User: The target is hydrogenase maturation factor HypA, from the PVC group.

Target sequence: MHELGIAETILQRVEAIRVENGAVGIAAVQLQIGDLSGVDVFSLELAFGVATENTRFADTRWEFERIAASVACRACGATTTPDGPFPICMACDSTDVEIVAGRELMIDTVEVASTAD

Starting minibinder: QRRRLRVLYNPNGGDPSKNPYMFENLSDAEQLEIYSQYYDMYLASGDPKYLRRYEAGHDAVMKKIAAQ

All structures and outcomes here are computed predictions, untested by experiment.

The first design changes binder Ile34 to Leu. In the first helix, Ile34 rests against the target's Phe86. Does this weaken or strengthen the binder's grip?

Reply: Neither, the predicted grip is essentially unchanged. Leucine meets Phe86 too, so either greasy side chain seems to suit that ring. The starting design remains the baseline.

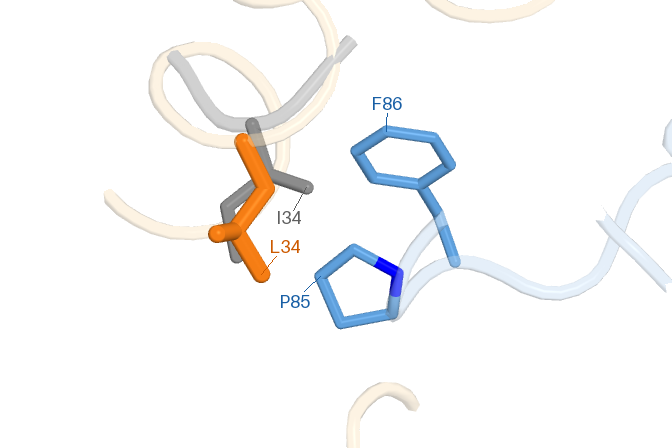
Binder Ile34 to Leu beside target Pro85 and Phe86, with the old side chain gray, the new one orange and target residues blue. Throughout, dashed lines are the polar contacts of just the one model drawn; the text goes by what most predictions agree on, which may be fewer bonds.

User: Binder Met22, in a loop, touches the target's Leu36, Ser37 and Arg103. Is the Met22 to Asn design a weaker or stronger partner?

Reply: Apparently neither, by the prediction. The shorter asparagine only grazes those residues, which suggests that methionine's packing adds little. The substitution is not kept.

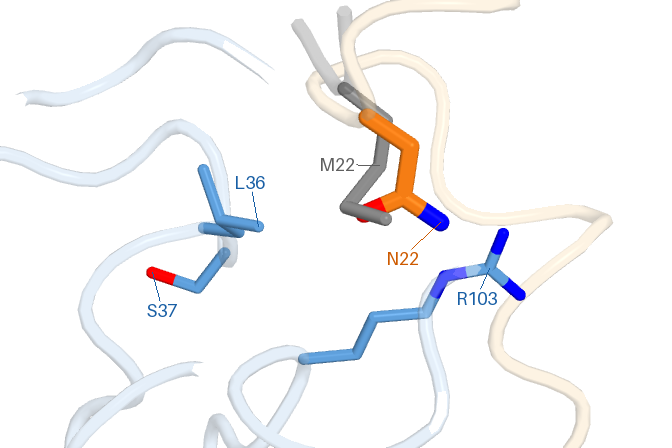
Binder Met22 to Asn near target Leu36, Ser37 and Arg103.

User: In the binder's strand, Arg3 lies against target Val112, and their backbones share a hydrogen bond. If built, would Arg3 to Asp beat the baseline?

Reply: Probably not; they are predicted to be even. Aspartate loses the packing but retains the backbone bond, which may be why reversing the charge is tolerated.

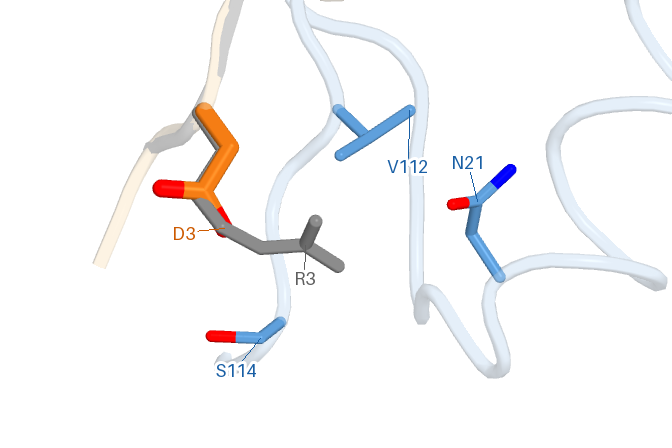
Binder Arg3 to Asp with target Asn21, Val112 and Ser114.

User: Arg53, in the binder's second helix, forms salt bridges with target Asp83 and Asp93, touches Ile88 and Met90, and hydrogen bonds to the Met90 backbone. Does Arg53 to His enhance binding?

Reply: No, it reduces predicted binding. This design cannot be placed reliably on the target, so its contacts are unknown. Histidine is shorter and mostly uncharged, and probably cannot link the acidic residues as arginine does.

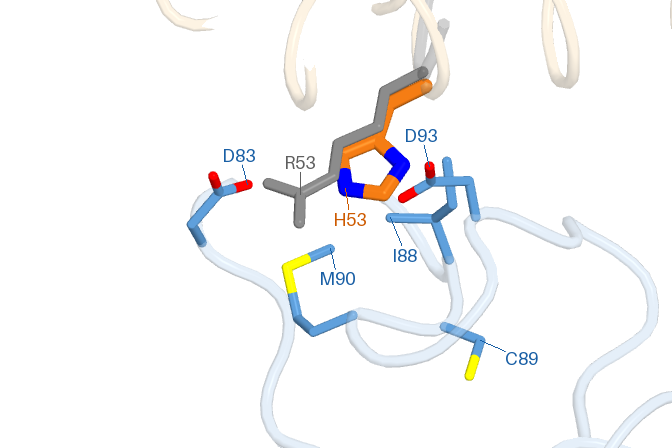
Binder Arg53 to His, overlaid on the baseline pose, with target Asp83, Ile88, Met90 and Asp93.

User: Gln37, in the binder's first helix, leans on target Phe86. Does Gln37 to Glu make the binder stick better?

Reply: No, modelled binding stays roughly where it was. Glutamate has nearly the same shape and still touches Phe86, so the added charge seems to matter little.

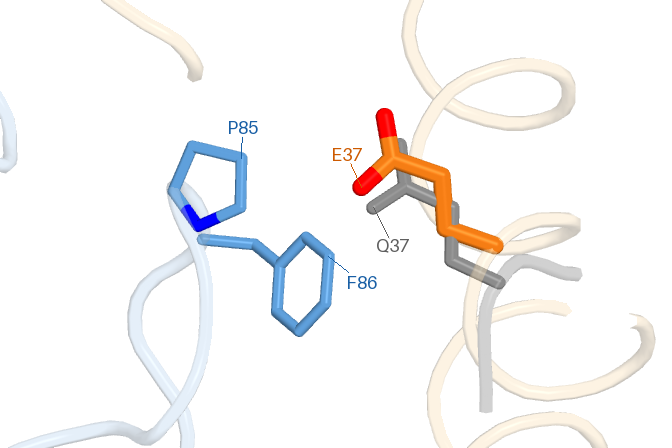
Binder Gln37 to Glu beside target Pro85 and Phe86.

User: Back at binder Arg53, which pairs with target Asp83 and Asp93 and lies along Ile88 and Met90, does Arg53 to Trp weaken or strengthen the grip?

Reply: It weakens the predicted grip, and no trustworthy arrangement of the complex emerges. Tryptophan offers ample hydrophobic surface but no positive charge. Together with the histidine result, this suggests that the site favors a long, positive side chain. Arg53 stays.

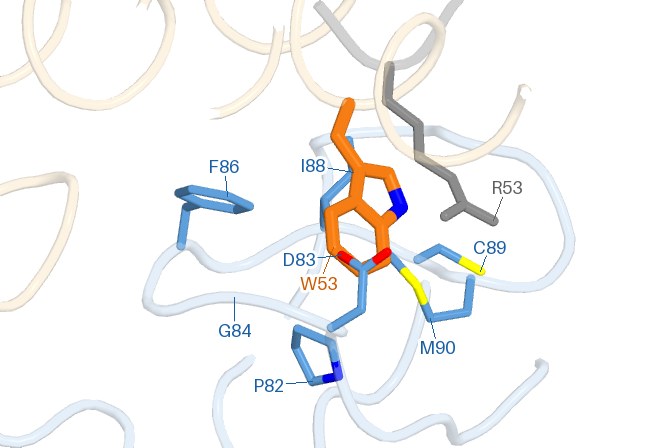
Binder Arg53 to Trp, overlaid on the baseline pose, with target Asp83, Phe86, Ile88 and Met90.

User: Just past the binder's strand, Leu8 touches target Met106 and makes backbone hydrogen bonds with Ile107 and Asp108. Is Leu8 to Asp a weaker or stronger partner?

Reply: Neither, it appears from the prediction. Aspartate keeps the Met106 contact and the bond to Ile107. It loses the bond to Asp108 and puts a like charge near that residue, yet shows no clear penalty, which the contacts do not explain.

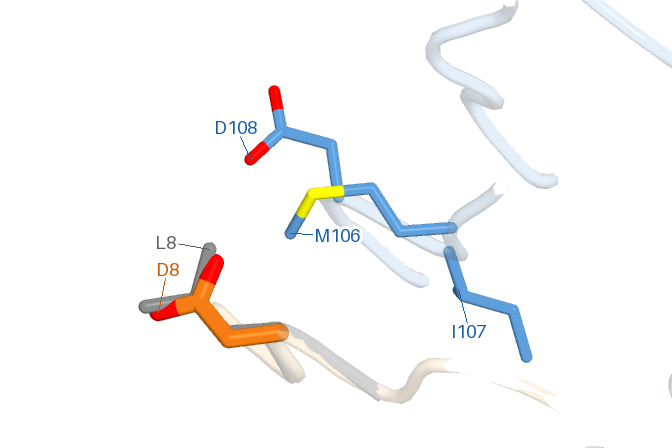
Binder Leu8 to Asp with target Met106, Ile107 and Asp108.

User: The binder's loop residue Glu24 forms a salt bridge with target Arg103. Would a design with Glu24 to Ile outdo the baseline?

Reply: Probably not; it is expected to fall short. Its position on the target is uncertain, but isoleucine cannot pair with a positive charge, so losing the salt bridge is the likely cost.

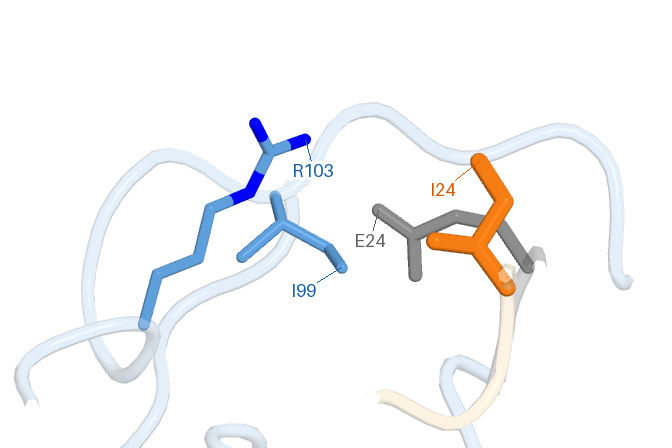
Binder Glu24 to Ile near target Ile99 and Arg103.

User: Arg2, in the binder's strand, touches target Ala27 and Glu111, forms a salt bridge with Asp117, and sits near the like charge of Arg61. Does Arg2 to Tyr enhance binding?

Reply: No, computed binding is unaltered. Tyrosine lies against the target's Ala27, Glu111 and Ala113. The salt bridge and the nearby repulsion disappear together, perhaps cancelling out.

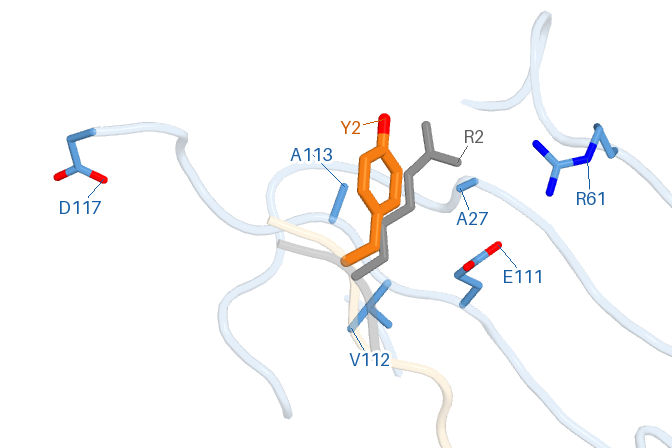
Binder Arg2 to Tyr with target Ala27, Arg61, Glu111, Ala113 and Asp117.

User: Ala56, in the binder's second helix, only brushes target Asp93 and Thr95. Does Ala56 to Gly help the binder stick?

Reply: No, it makes predicted binding worse, and the bound geometry is unclear. Such faint contacts hardly explain the loss. Glycine tends to loosen helices, so it may unsettle the one that carries the binder's Arg53.

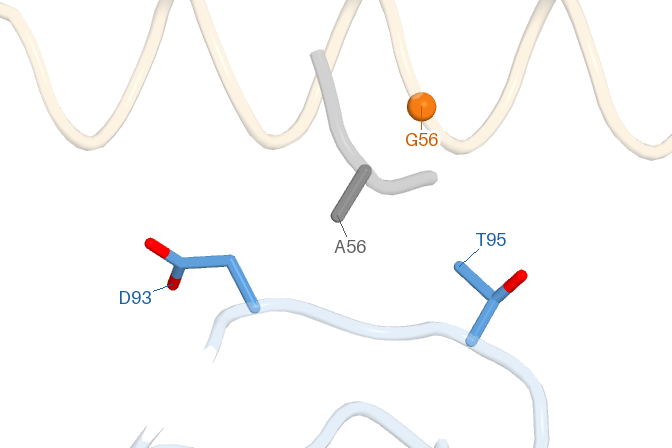
Binder Ala56 to Gly beside target Asp93 and Thr95.

User: Binder Tyr9, in a loop, rests on target Arg13 and Ile107 and shares a backbone hydrogen bond with Ile107. Does Tyr9 to Ala loosen or tighten the grip?

Reply: Neither, the modelled grip is much the same. Alanine gives up the ring's packing but holds the backbone bond, so the ring appears dispensable.

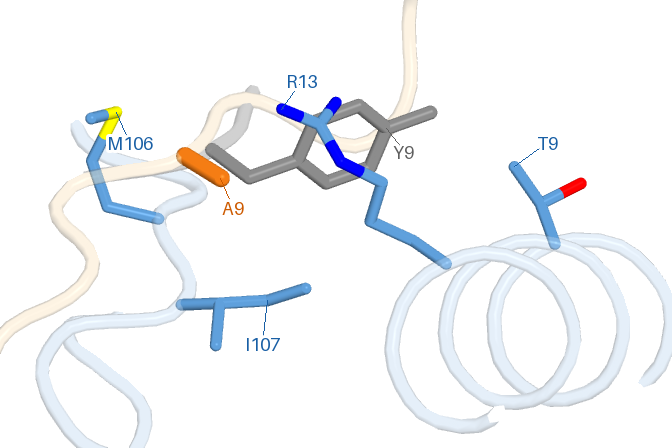
Binder Tyr9 to Ala with target Thr9, Arg13, Met106 and Ile107.

User: The binder's loop residue Tyr21 contacts target His2 and Gly38. Is the Tyr21 to Asn design a weaker or stronger partner?

Reply: Weaker, the prediction suggests. There is no dependable pose from which to read new contacts. A small, polar amide probably cannot cover the surface that the aromatic ring does.

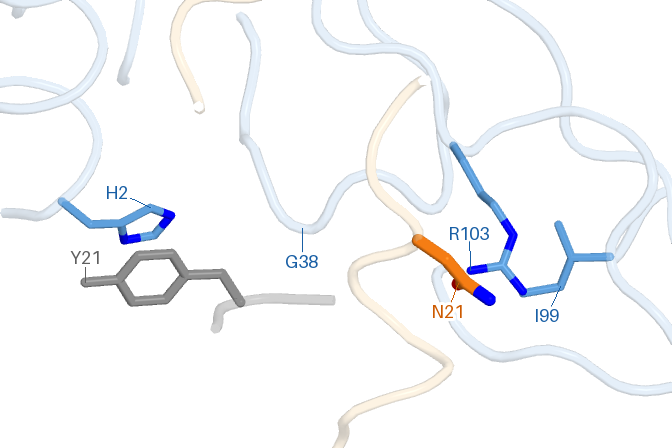
Binder Tyr21 to Asn, overlaid on the baseline pose, with target His2, Gly38, Ile99 and Arg103.

User: The baseline still has Tyr9 against target Arg13 and Ile107. Would Tyr9 to Leu bind better if built?

Reply: Probably not; the prediction has them level. Leucine preserves that packing and the backbone bond to Ile107. With tyrosine, alanine and leucine faring alike, the backbone seems to be what counts here.

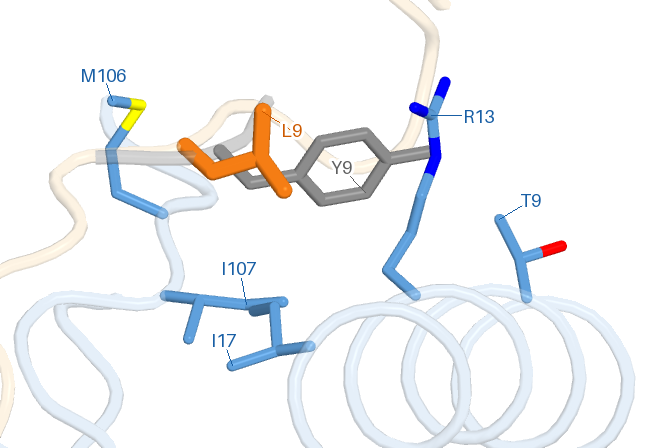
Binder Tyr9 to Leu near target Arg13, Ile17 and Ile107.

User: Next along the binder's loop, Asn10 scarcely reaches target Leu105 and Met106. Does Asn10 to Phe enhance binding?

Reply: Yes, it enhances predicted binding. Phenylalanine settles against Leu105 and Met106, hydrophobic residues on a target strand. Covering them with a nonpolar ring probably accounts for the gain, even though some polar contacts near the binder's N terminus are lost. This design becomes the baseline.

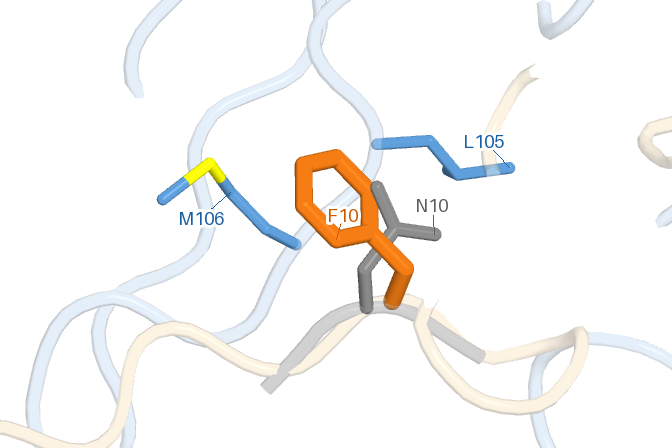
Binder Asn10 to Phe beside target Leu105 and Met106.

User: With Phe10 in place, binder Arg3 still touches target Val112 and bonds to its backbone. Does Arg3 to Tyr make the binder stick better?

Reply: No, predicted binding stays about level. Tyrosine retains the packing and the backbone bond. As with aspartate, the strand pairing seems indifferent to this side chain, and Arg3 stays.

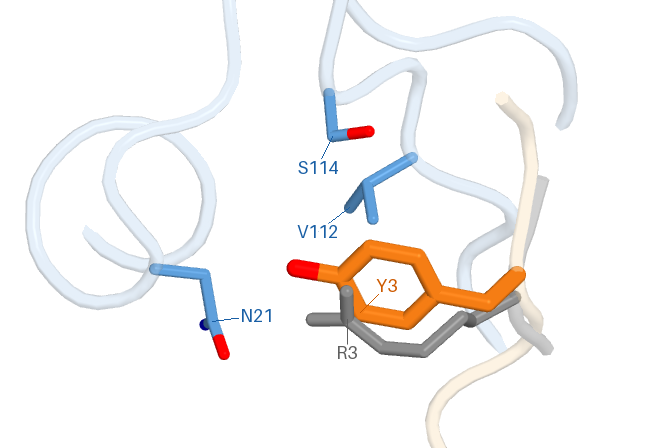
Binder Arg3 to Tyr with target Asn21, Val112 and Ser114.

User: In the baseline's first helix, Tyr35 hydrogen bonds to the backbone of target Pro87 and touches Thr95. Does Tyr35 to Trp weaken or strengthen the grip?

Reply: It strengthens the predicted grip. Tryptophan gives up the hydrogen bond but spreads across the target's Phe86, Pro87, Ile88 and Thr95, while binder Ile34 gains contact with target Pro85. The larger ring probably suits this mostly hydrophobic loop surface better. Trp35 joins Phe10 in the baseline.

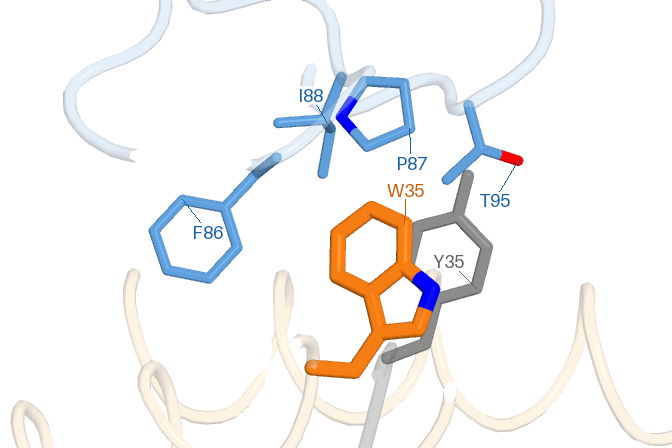
Binder Tyr35 to Trp with target Phe86, Pro87, Ile88 and Thr95.

User: Binder Tyr21 now sits against target His2, Ile6 and Leu105. Is Tyr21 to Ser a weaker or stronger partner?

Reply: Far weaker, by the prediction, with no reliable placement on the target. Serine is probably too small and polar to cover Ile6 and Leu105. Asparagine also falls short here, so the ring appears important.

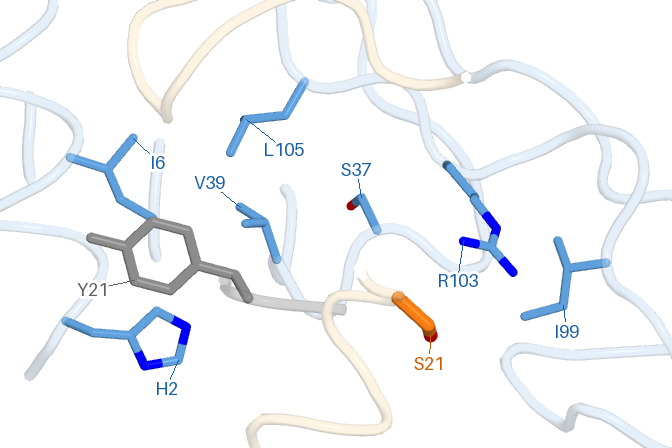
Binder Tyr21 to Ser, overlaid on the baseline pose, with target His2, Ile6, Arg103 and Leu105.

User: Tyr38, in the binder's first helix, hydrogen bonds to target Asp83 and packs against it, Phe86 and Ile88. Would Tyr38 to Leu beat the baseline?

Reply: Probably not; it is predicted to bind less well. Leucine keeps only the Phe86 contact, and binder Arg53 loses its salt bridge to target Asp83. Tyrosine seems to supply both a ring for the hydrophobic loop and a hydroxyl that helps position Asp83.

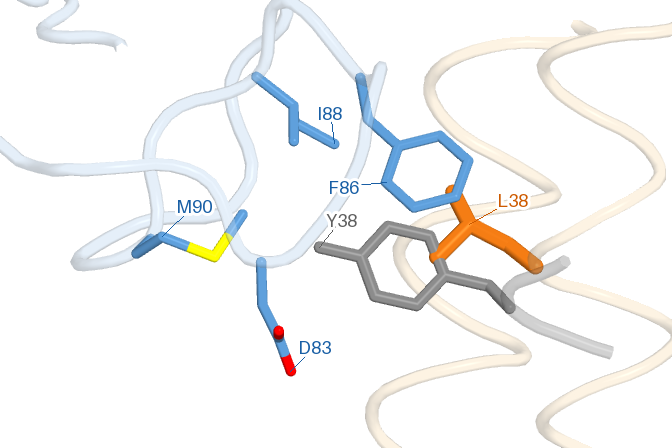
Binder Tyr38 to Leu near target Asp83, Phe86, Ile88 and Met90.

User: In this baseline, binder Met22 shares a backbone hydrogen bond with target Ser37 and touches Arg103. Does Met22 to Ser enhance binding?

Reply: Yes, modelled binding improves, and the substitution is kept. Serine still touches Arg103 but loses the bond to Ser37, so the contacts do not explain the gain. It may suit the loop's shape. Asparagine makes no difference in the starting design, so either serine itself or the changed baseline could matter.

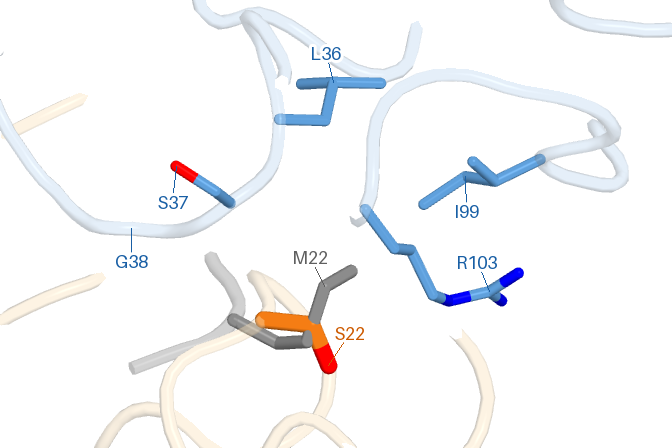
Binder Met22 to Ser with target Leu36, Ser37, Gly38, Ile99 and Arg103.

User: Which design is best overall?

Reply: The one combining Asn10 to Phe, Tyr35 to Trp and Met22 to Ser. It is predicted to bind far better than the starting design, with moderate confidence in the modelled interface.

Final sequence: QRRRLRVLYFPNGGDPSKNPYSFENLSDAEQLEIWSQYYDMYLASGDPKYLRRYEAGHDAVMKKIAAQ

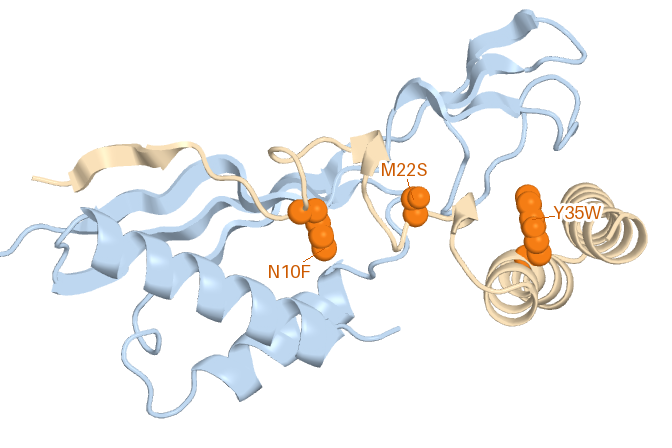
The final complex, with the target pale blue, the binder pale orange, and the substituted side chains Phe10, Ser22 and Trp35 as orange spheres.

User: What does this target want from a binder?

Reply: The predictions favor a binder strand paired with the target's strand around Asp108 to Val112. Binder Leu5 and Val7 add hydrophobic packing there, though neither is varied, while positions 2, 3, 8 and 9 tolerate the side chains tried.

In the binder's long loop, they favor phenylalanine at 10 and tyrosine at 21, both near target Leu105, with serine at 22 and glutamate at 24 facing target Arg103. In the helices, they favor tryptophan at 35 and tyrosine at 38 over the target's Phe86 to Ile88, and arginine at 53 to reach target Asp83 and Asp93.

On the binder, the predictions argue against small polar residues at 21, a hydrophobic replacement for Glu24, leucine at 38, histidine or tryptophan at 53, and glycine at 56.